Student: The target is a WYL domain-containing protein from Pseudomonadota, possibly just one domain of it: MVTLPRNQTEAVIDRRSDVQDERLERVARLLIWEGRLSRARLMELFGLSGTRASEWLKEFREARPDWVEWDSRLRSLVTTPAAYRAIESSDMAAVELMGGAEPDIGVLDGDSALVLSWDFSRVSPYIFSRLRLAIKDGVRIGFNYSSMSRPSVHARVIEPHSIIRAGRRWHVRGYCVERRDFRDFVLGRMSDVLLTEQVSSHRSTDDAKWNRSVKVRLVAHPALSAEQMQLVRREYFAGTAARSTTCRGPLVPYFIQELRAATDVERQLPPDYQLALDNKEECKEWLFPT

The starting design is an 88-residue minibinder: MKRYDVDKILKQYKEFSDFQVKILFYLLADEIEKVLGDKYLDVIEKAKKIHLSDKETEKQVEELFDEIEKIVEKAKKEGKKIKLIVYQ

Predicted structure:
Amino acid sequence: MVTLPRNQTEAVIDRRSDVQDERLERVARLLIWEGRLSRARLMELFGLSGTRASEWLKEFREARPDWVEWDSRLRSLVTTPAAYRAIESSDMAAVELMGGAEPDIGVLDGDSALVLSWDFSRVSPYIFSRLRLAIKDGVRIGFNYSSMSRPSVHARVIEPHSIIRAGRRWHVRGYCVERRDFRDFVLGRMSDVLLTEQVSSHRSTDDAKWNRSVKVRLVAHPALSAEQMQLVRREYFAGTAARSTTCRGPLVPYFIQELRAATDVERQLPPDYQLALDNKEECKEWLFPT
Amino acid sequence: MKRYDVDKILKQYKEFSDFQVKILFYLLADEIEKVLGDKYLDVIEKAKKIHLSDKETEKQVEELFDEIEKIVEKAKKEGKKIKLIVYQ
């Protein structure tokens, strides 16, 4: 995996240095995507005092002096061309710095950018915290559950191992004691949780499907023109003809759904589907029914 | 968070909602099966099935907890412990 280009002596620094590194990366992302950063902007976004905001700016200037200049007129750090050249000429390290190649729109303010957040699936912090505790402590948890196939309320006991955000919903995956198999449960369909001290007998390492690594290969949709294919390749694949990744088997359908990749290229057509799954036979058992 | 062991569950189950009671029956039945095997299969099956019934009466719930209490007490006399701890 590609790492960020920075001074490697930071590995000998204590735990405070690790917290400082995360802060510096958040500030770097903000600067790269906004182009400048003031004390007032930091106070607004992070709720900092003026003194604390000035400290953050100073720390960033000291850590990456070639990426920013102080503009006295704007009272701001402004990014330099060297910062963008470093990102453009670098390997995967620059992509990881950029937080998966997305701007951090949640910190933007006002009319310059908007985030559409339409979350129909509410999640109880109480239920989430109890599931997280059960996972952390390796214990069983009970809850009442309703599903589309059994809409009446039904008691469940599981040995949870992973909380997953997939699409618009949170899921927990764990060993279902009644079913004697691993299953996903939608958090929004749970109620009446009971945390226990009963030690789980099944871990994520026992979840055979969860431990199957599946290669997912994406290409530009074959119904696109040559010029359209080149555009899609530039947008999604950095110009290459395909991109492959590995994914846990149960997560494959969520990944394909999120990218709107066609699994049936004769029915799922551009412009709605600009990507296509190239290795459908390897992925077939994991795909959602259509 | 209030902690309940088996003895508290059996004495104070009315502090739980009807749905929580159904979860408790499942958990108790599972522990009885682990410790005592098939010796009380009829009670184990009844407890696991009750969790889905909308027709169970308060009397049926009380009778099932009484049956489980007798099993737990007899297990104690035989040197065996039915262990369950839950938090509400």

Where do they meet?

Tutor: Every structure and outcome here is predicted, and none is measured. The binder's second helix lies across target strands bearing G142, F143, V157 and L194, with target R140 and Q198 offering polar contacts from loops. The binder's C-terminal stretch pairs backbone to backbone with target L195 and E197.

Student: What does Y87N do to the binder?

Tutor: Y87, in the second strand, shares a backbone hydrogen bond with target L195, while its side chain rests against L195 and E197 and hydrogen-bonds to E197. The change is predicted to be harmless, but is not kept. Asparagine retains the backbone bond, suggesting the ring is dispensable.

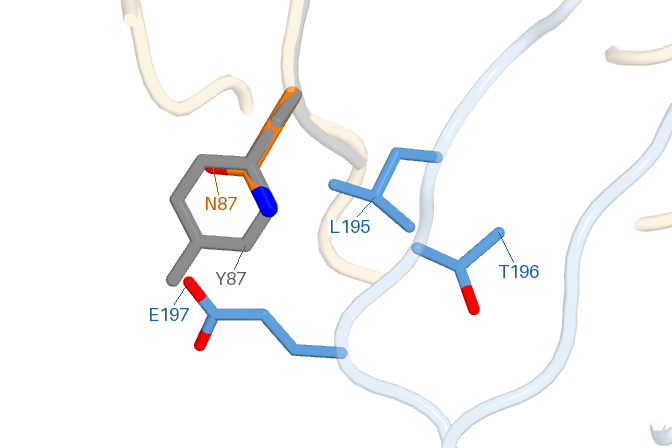
Y87N beside target L195, T196 and E197, with the old side chain gray, the new orange and target residues blue. The close-ups each come from a single predicted structure, whose polar contacts are dashed; the text follows the consensus of the predictions, so the two can differ.

Student: And L24Q, in the second helix?

Tutor: L24 leans on target L194. Predicted affinity falls. The mutant cannot be placed reliably, but a polar amide probably suits that hydrophobic neighbor poorly.

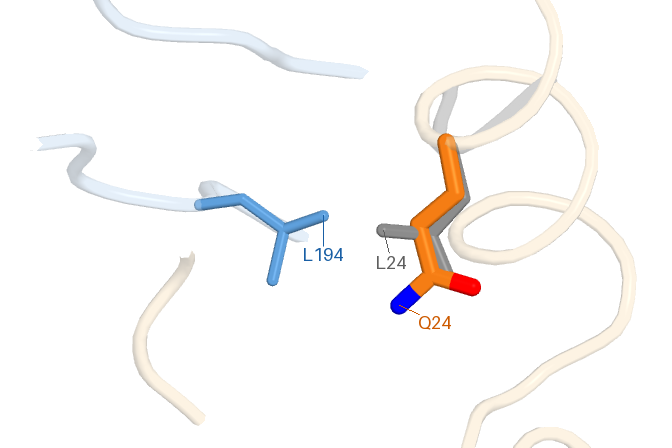
L24Q overlaid on the earlier pose, near target L194.

Student: What about F16V, D30G and E31L together?

Tutor: Loop residue F16 touches target L194; on the second helix, D30 forms a salt bridge with target R140 and E31 hydrogen-bonds to target Q198. Predicted affinity falls sharply, leaving no trustworthy pose. Lost contacts or a helix loosened by glycine could each contribute.

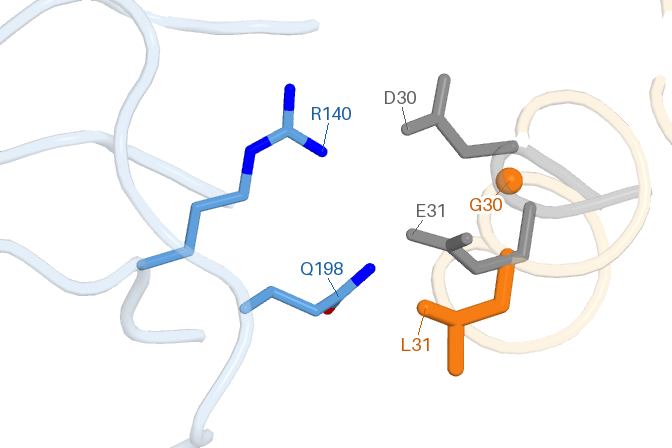
D30G and E31L overlaid on the earlier pose, near target R140 and Q198.

Student: How does L52Y fare?

Tutor: L52 sits in a loop without steady target contact. Predicted affinity rises, and this mutant replaces the start as the working design. Tyrosine reaches target E178, plausibly extending the interface, though contacts also shift along the second helix.

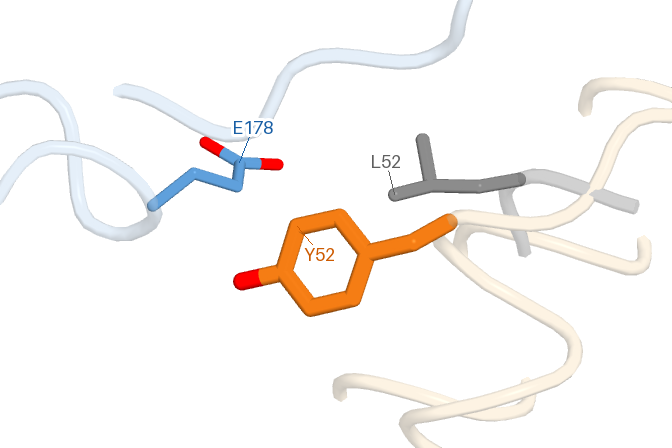
L52Y with target E178.

Student: What happens with Q12E, F19A and I85V?

Tutor: Q12, in the first helix, has no lasting partner; F19, in the second, touches target N144; loop residue I85 pairs with target E197. The combination is predicted to be helpful and is kept. A19 and V85 preserve those contacts and E12 adds none, so the contacts leave the gain unexplained.

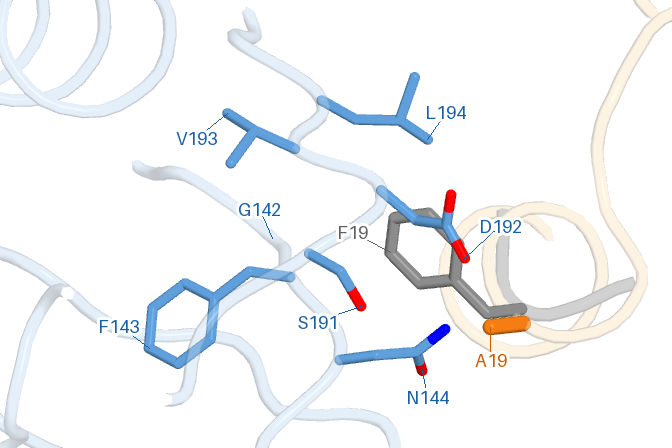
F19A among target residues including N144, D192 and L194.

Student: And R3Y, E31N and V85R?

Tutor: R3, in the first strand, forms a salt bridge with target E197, V85 pairs with the same residue, and E31 bonds to target Q198. There is a large fall in predicted affinity. Y3 loses contact, while N31 keeps its bond and R85 gains a bridge to E197. Perhaps a relocated bridge is a poor substitute, but no change is isolated.

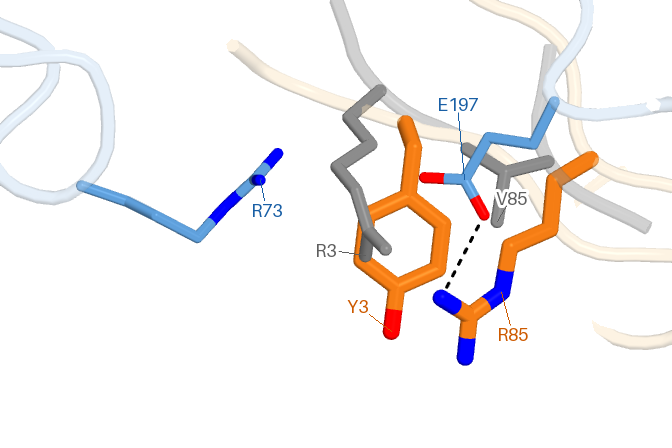
V85R and R3Y with target R73 and E197.

Student: What of V6T, K22V and L27N?

Tutor: V6, in the first helix, lacks steady contact; in the second, K22 grazes target A155 and L27 meets target V157. Predicted affinity rises, and all three enter the working design. V22 settles against A155, N27 hydrogen-bonds to target R140, and binder I23 and Y26 now cover V157. Closer packing and the new bond may share the credit.

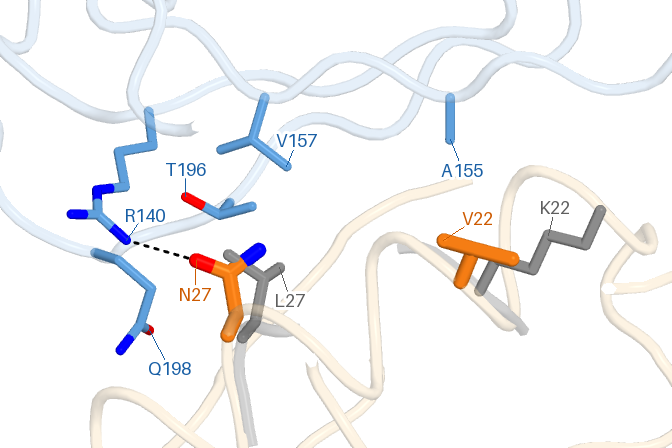
L27N and K22V with target residues including R140, A155 and V157.

Student: How about V22L, L41K and K74E?

Tutor: V22 rests on target A155, while L41 and K74, in the third and fourth helices, make no regular target contact. Predicted affinity falls steeply. L22 only brushes A155, and binder M1 and S17 lose hydrogen bonds to target T79 and D192. Leucine might fit poorly, or a charge at 41 might disturb the binder's fold.

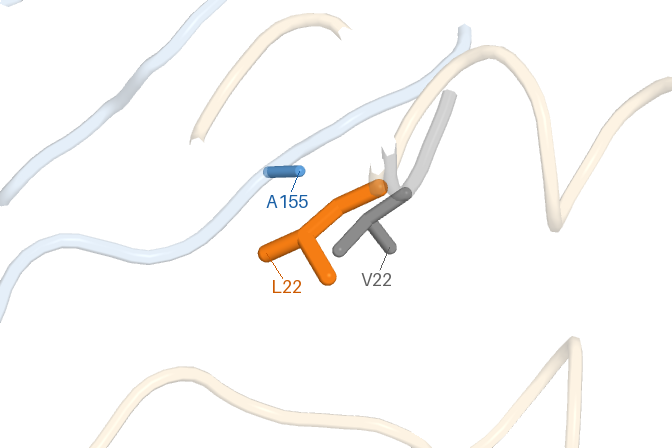
V22L beside target A155.

Student: And V21I, L36S and I44V?

Tutor: These positions in the second and third helices have no consistent target partner. Predicted affinity holds level, and the working design stays. The replacements find no partners either, which probably explains the tolerance.

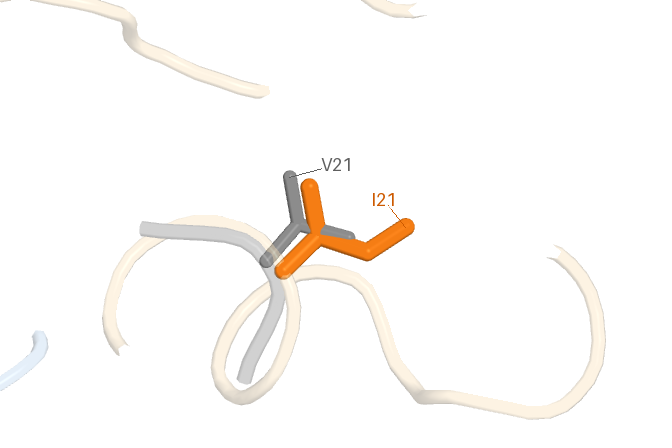
V21I, with no target residue close enough to draw.

Student: Suppose V21I comes with V22L and K76R?

Tutor: Only V22 engages the target, at A155; K76 is in the fourth helix. The set is predicted to be harmless, though it is not adopted. Here L22 sits against A155, so leucine alone seems unlikely to explain the earlier steep fall.

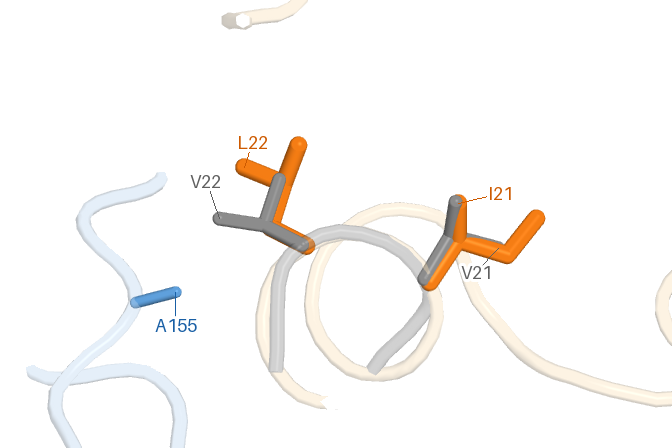
V22L and V21I with target A155.

Student: What does K74E do alone?

Tutor: K74 has no stable hold on the target. Predicted affinity is essentially unchanged, and lysine stays. Glutamate makes no contact either. By elimination, L41K becomes the main suspect in that earlier mutant, although a combined effect remains possible.

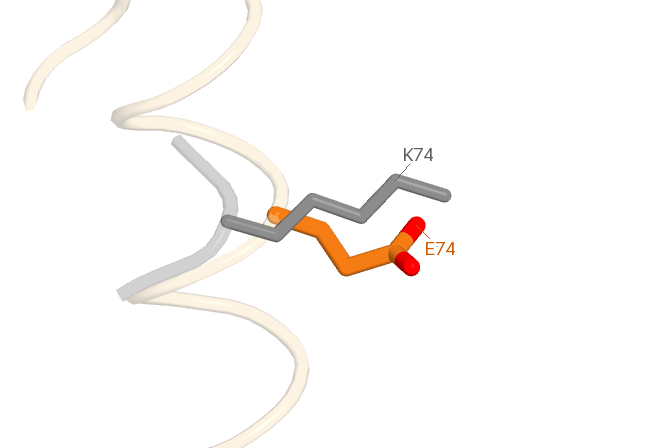
K74E, with no target residue in drawing range.

Student: What about L24V, E31Q and V86A?

Tutor: L24 touches target L194, E31 bonds to target Q198, and V86, in the second strand, lies against target L194 and T196. Together the changes are predicted to be harmful. Q31 keeps the bond, but V24 hardly reaches L194, A86 loses T196, and binder F16 slips off L194. Thinner hydrophobic cover is a likely cause, consistent with L24Q, though binder R3 also loses its bridge.

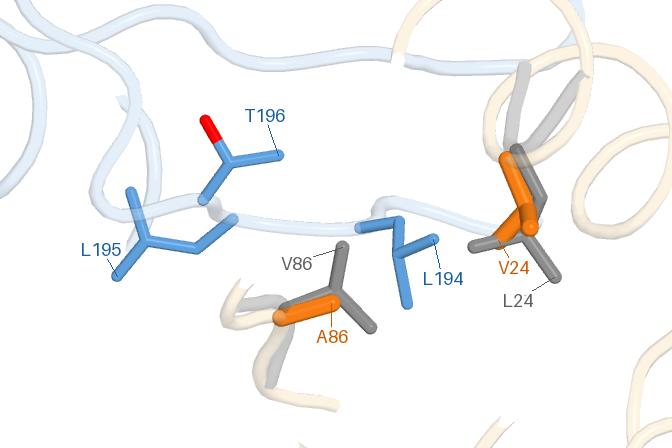
V86A and L24V with target L194, L195 and T196.

Student: And Y13W?

Tutor: Y13, in the first helix, makes no sustained target contact. Predicted affinity barely moves, so tyrosine remains. The larger ring finds no partner, apparently adding nothing to the interface.

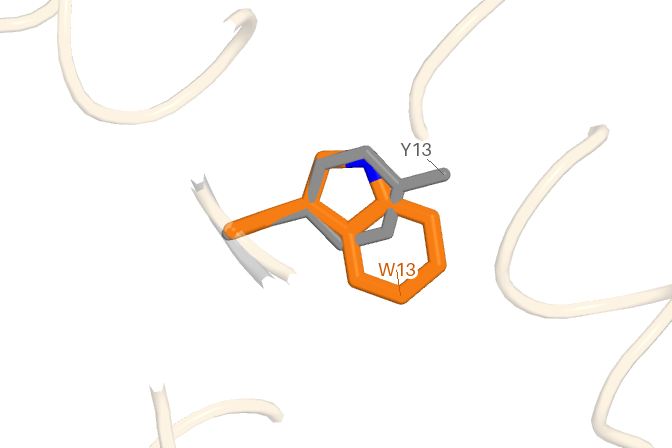
Y13W, with no target residue near enough to show.

Student: How does K81E compare?

Tutor: K81 is a loop residue without a steady partner. Reversing its charge is predicted to be harmless, and is not carried forward. E81 also stays unengaged, so charge here probably matters little.

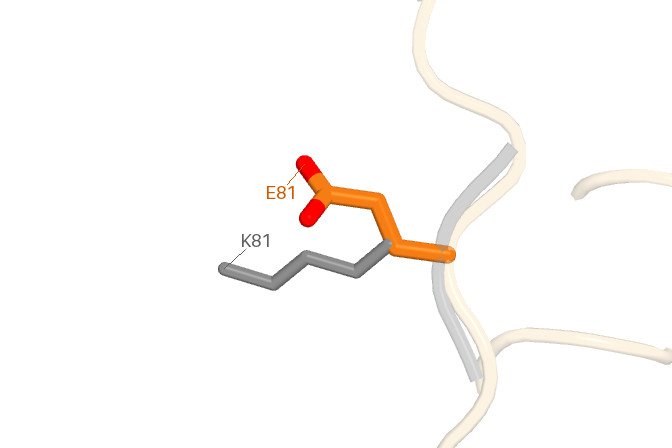
K81E, with no target residue close enough to appear.

Student: What happens with N27D?

Tutor: N27 hydrogen-bonds to target R140. Predicted affinity falls a long way, even though D27 forms a salt bridge with R140. Binder Y26 loses target V157, and binder M1 and K83 lose bonds to target T79 and Q198. Since neutral leucine and asparagine are both accommodated, stripping water from a charge near binder D30 and E31 may cost more than the bridge repays.

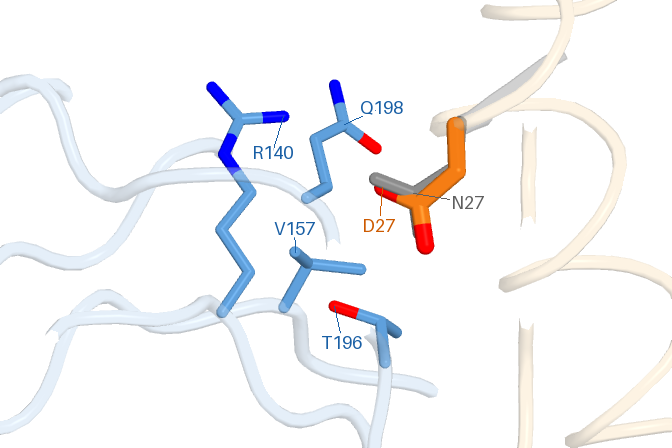
N27D with target R140, V157, T196 and Q198.

Student: Which design is best overall?

Tutor: The working design with V6T, Q12E, F19A, K22V, L27N, L52Y and I85V, whose predicted affinity is far above the start's: MKRYDTDKILKEYKEFSDAQVVILFYNLADEIEKVLGDKYLDVIEKAKKIHYSDKETEKQVEELFDEIEKIVEKAKKEGKKIKLVVYQ

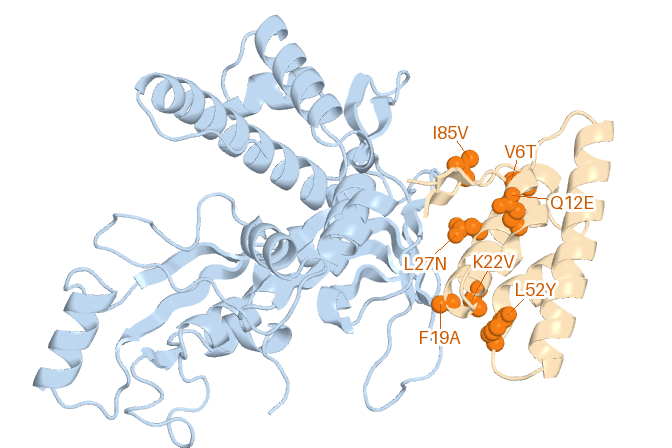
The final complex, with the target pale blue, the binder pale orange and changed side chains as orange spheres.

Student: So what does this target want from a binder?

Tutor: The predictions favor hydrophobic cover for target L194 from binder F16, I23, L24 and V86, with the clearest evidence for leucine at 24. They also favor a nonpolar residue at 22 against target A155, and neutral asparagine at 27 facing target R140. Binder positions 85 and 87 pair with the target's backbone, and 87 can do without its ring.

The best design retains binder R3, D30 and E31 opposite target E197, R140 and Q198, though their separate contributions are unresolved. The predictions argue against a polar residue at 24 or aspartate at 27 and, less certainly, against shrinking the side chains around target L194 or placing a charge at binder position 41.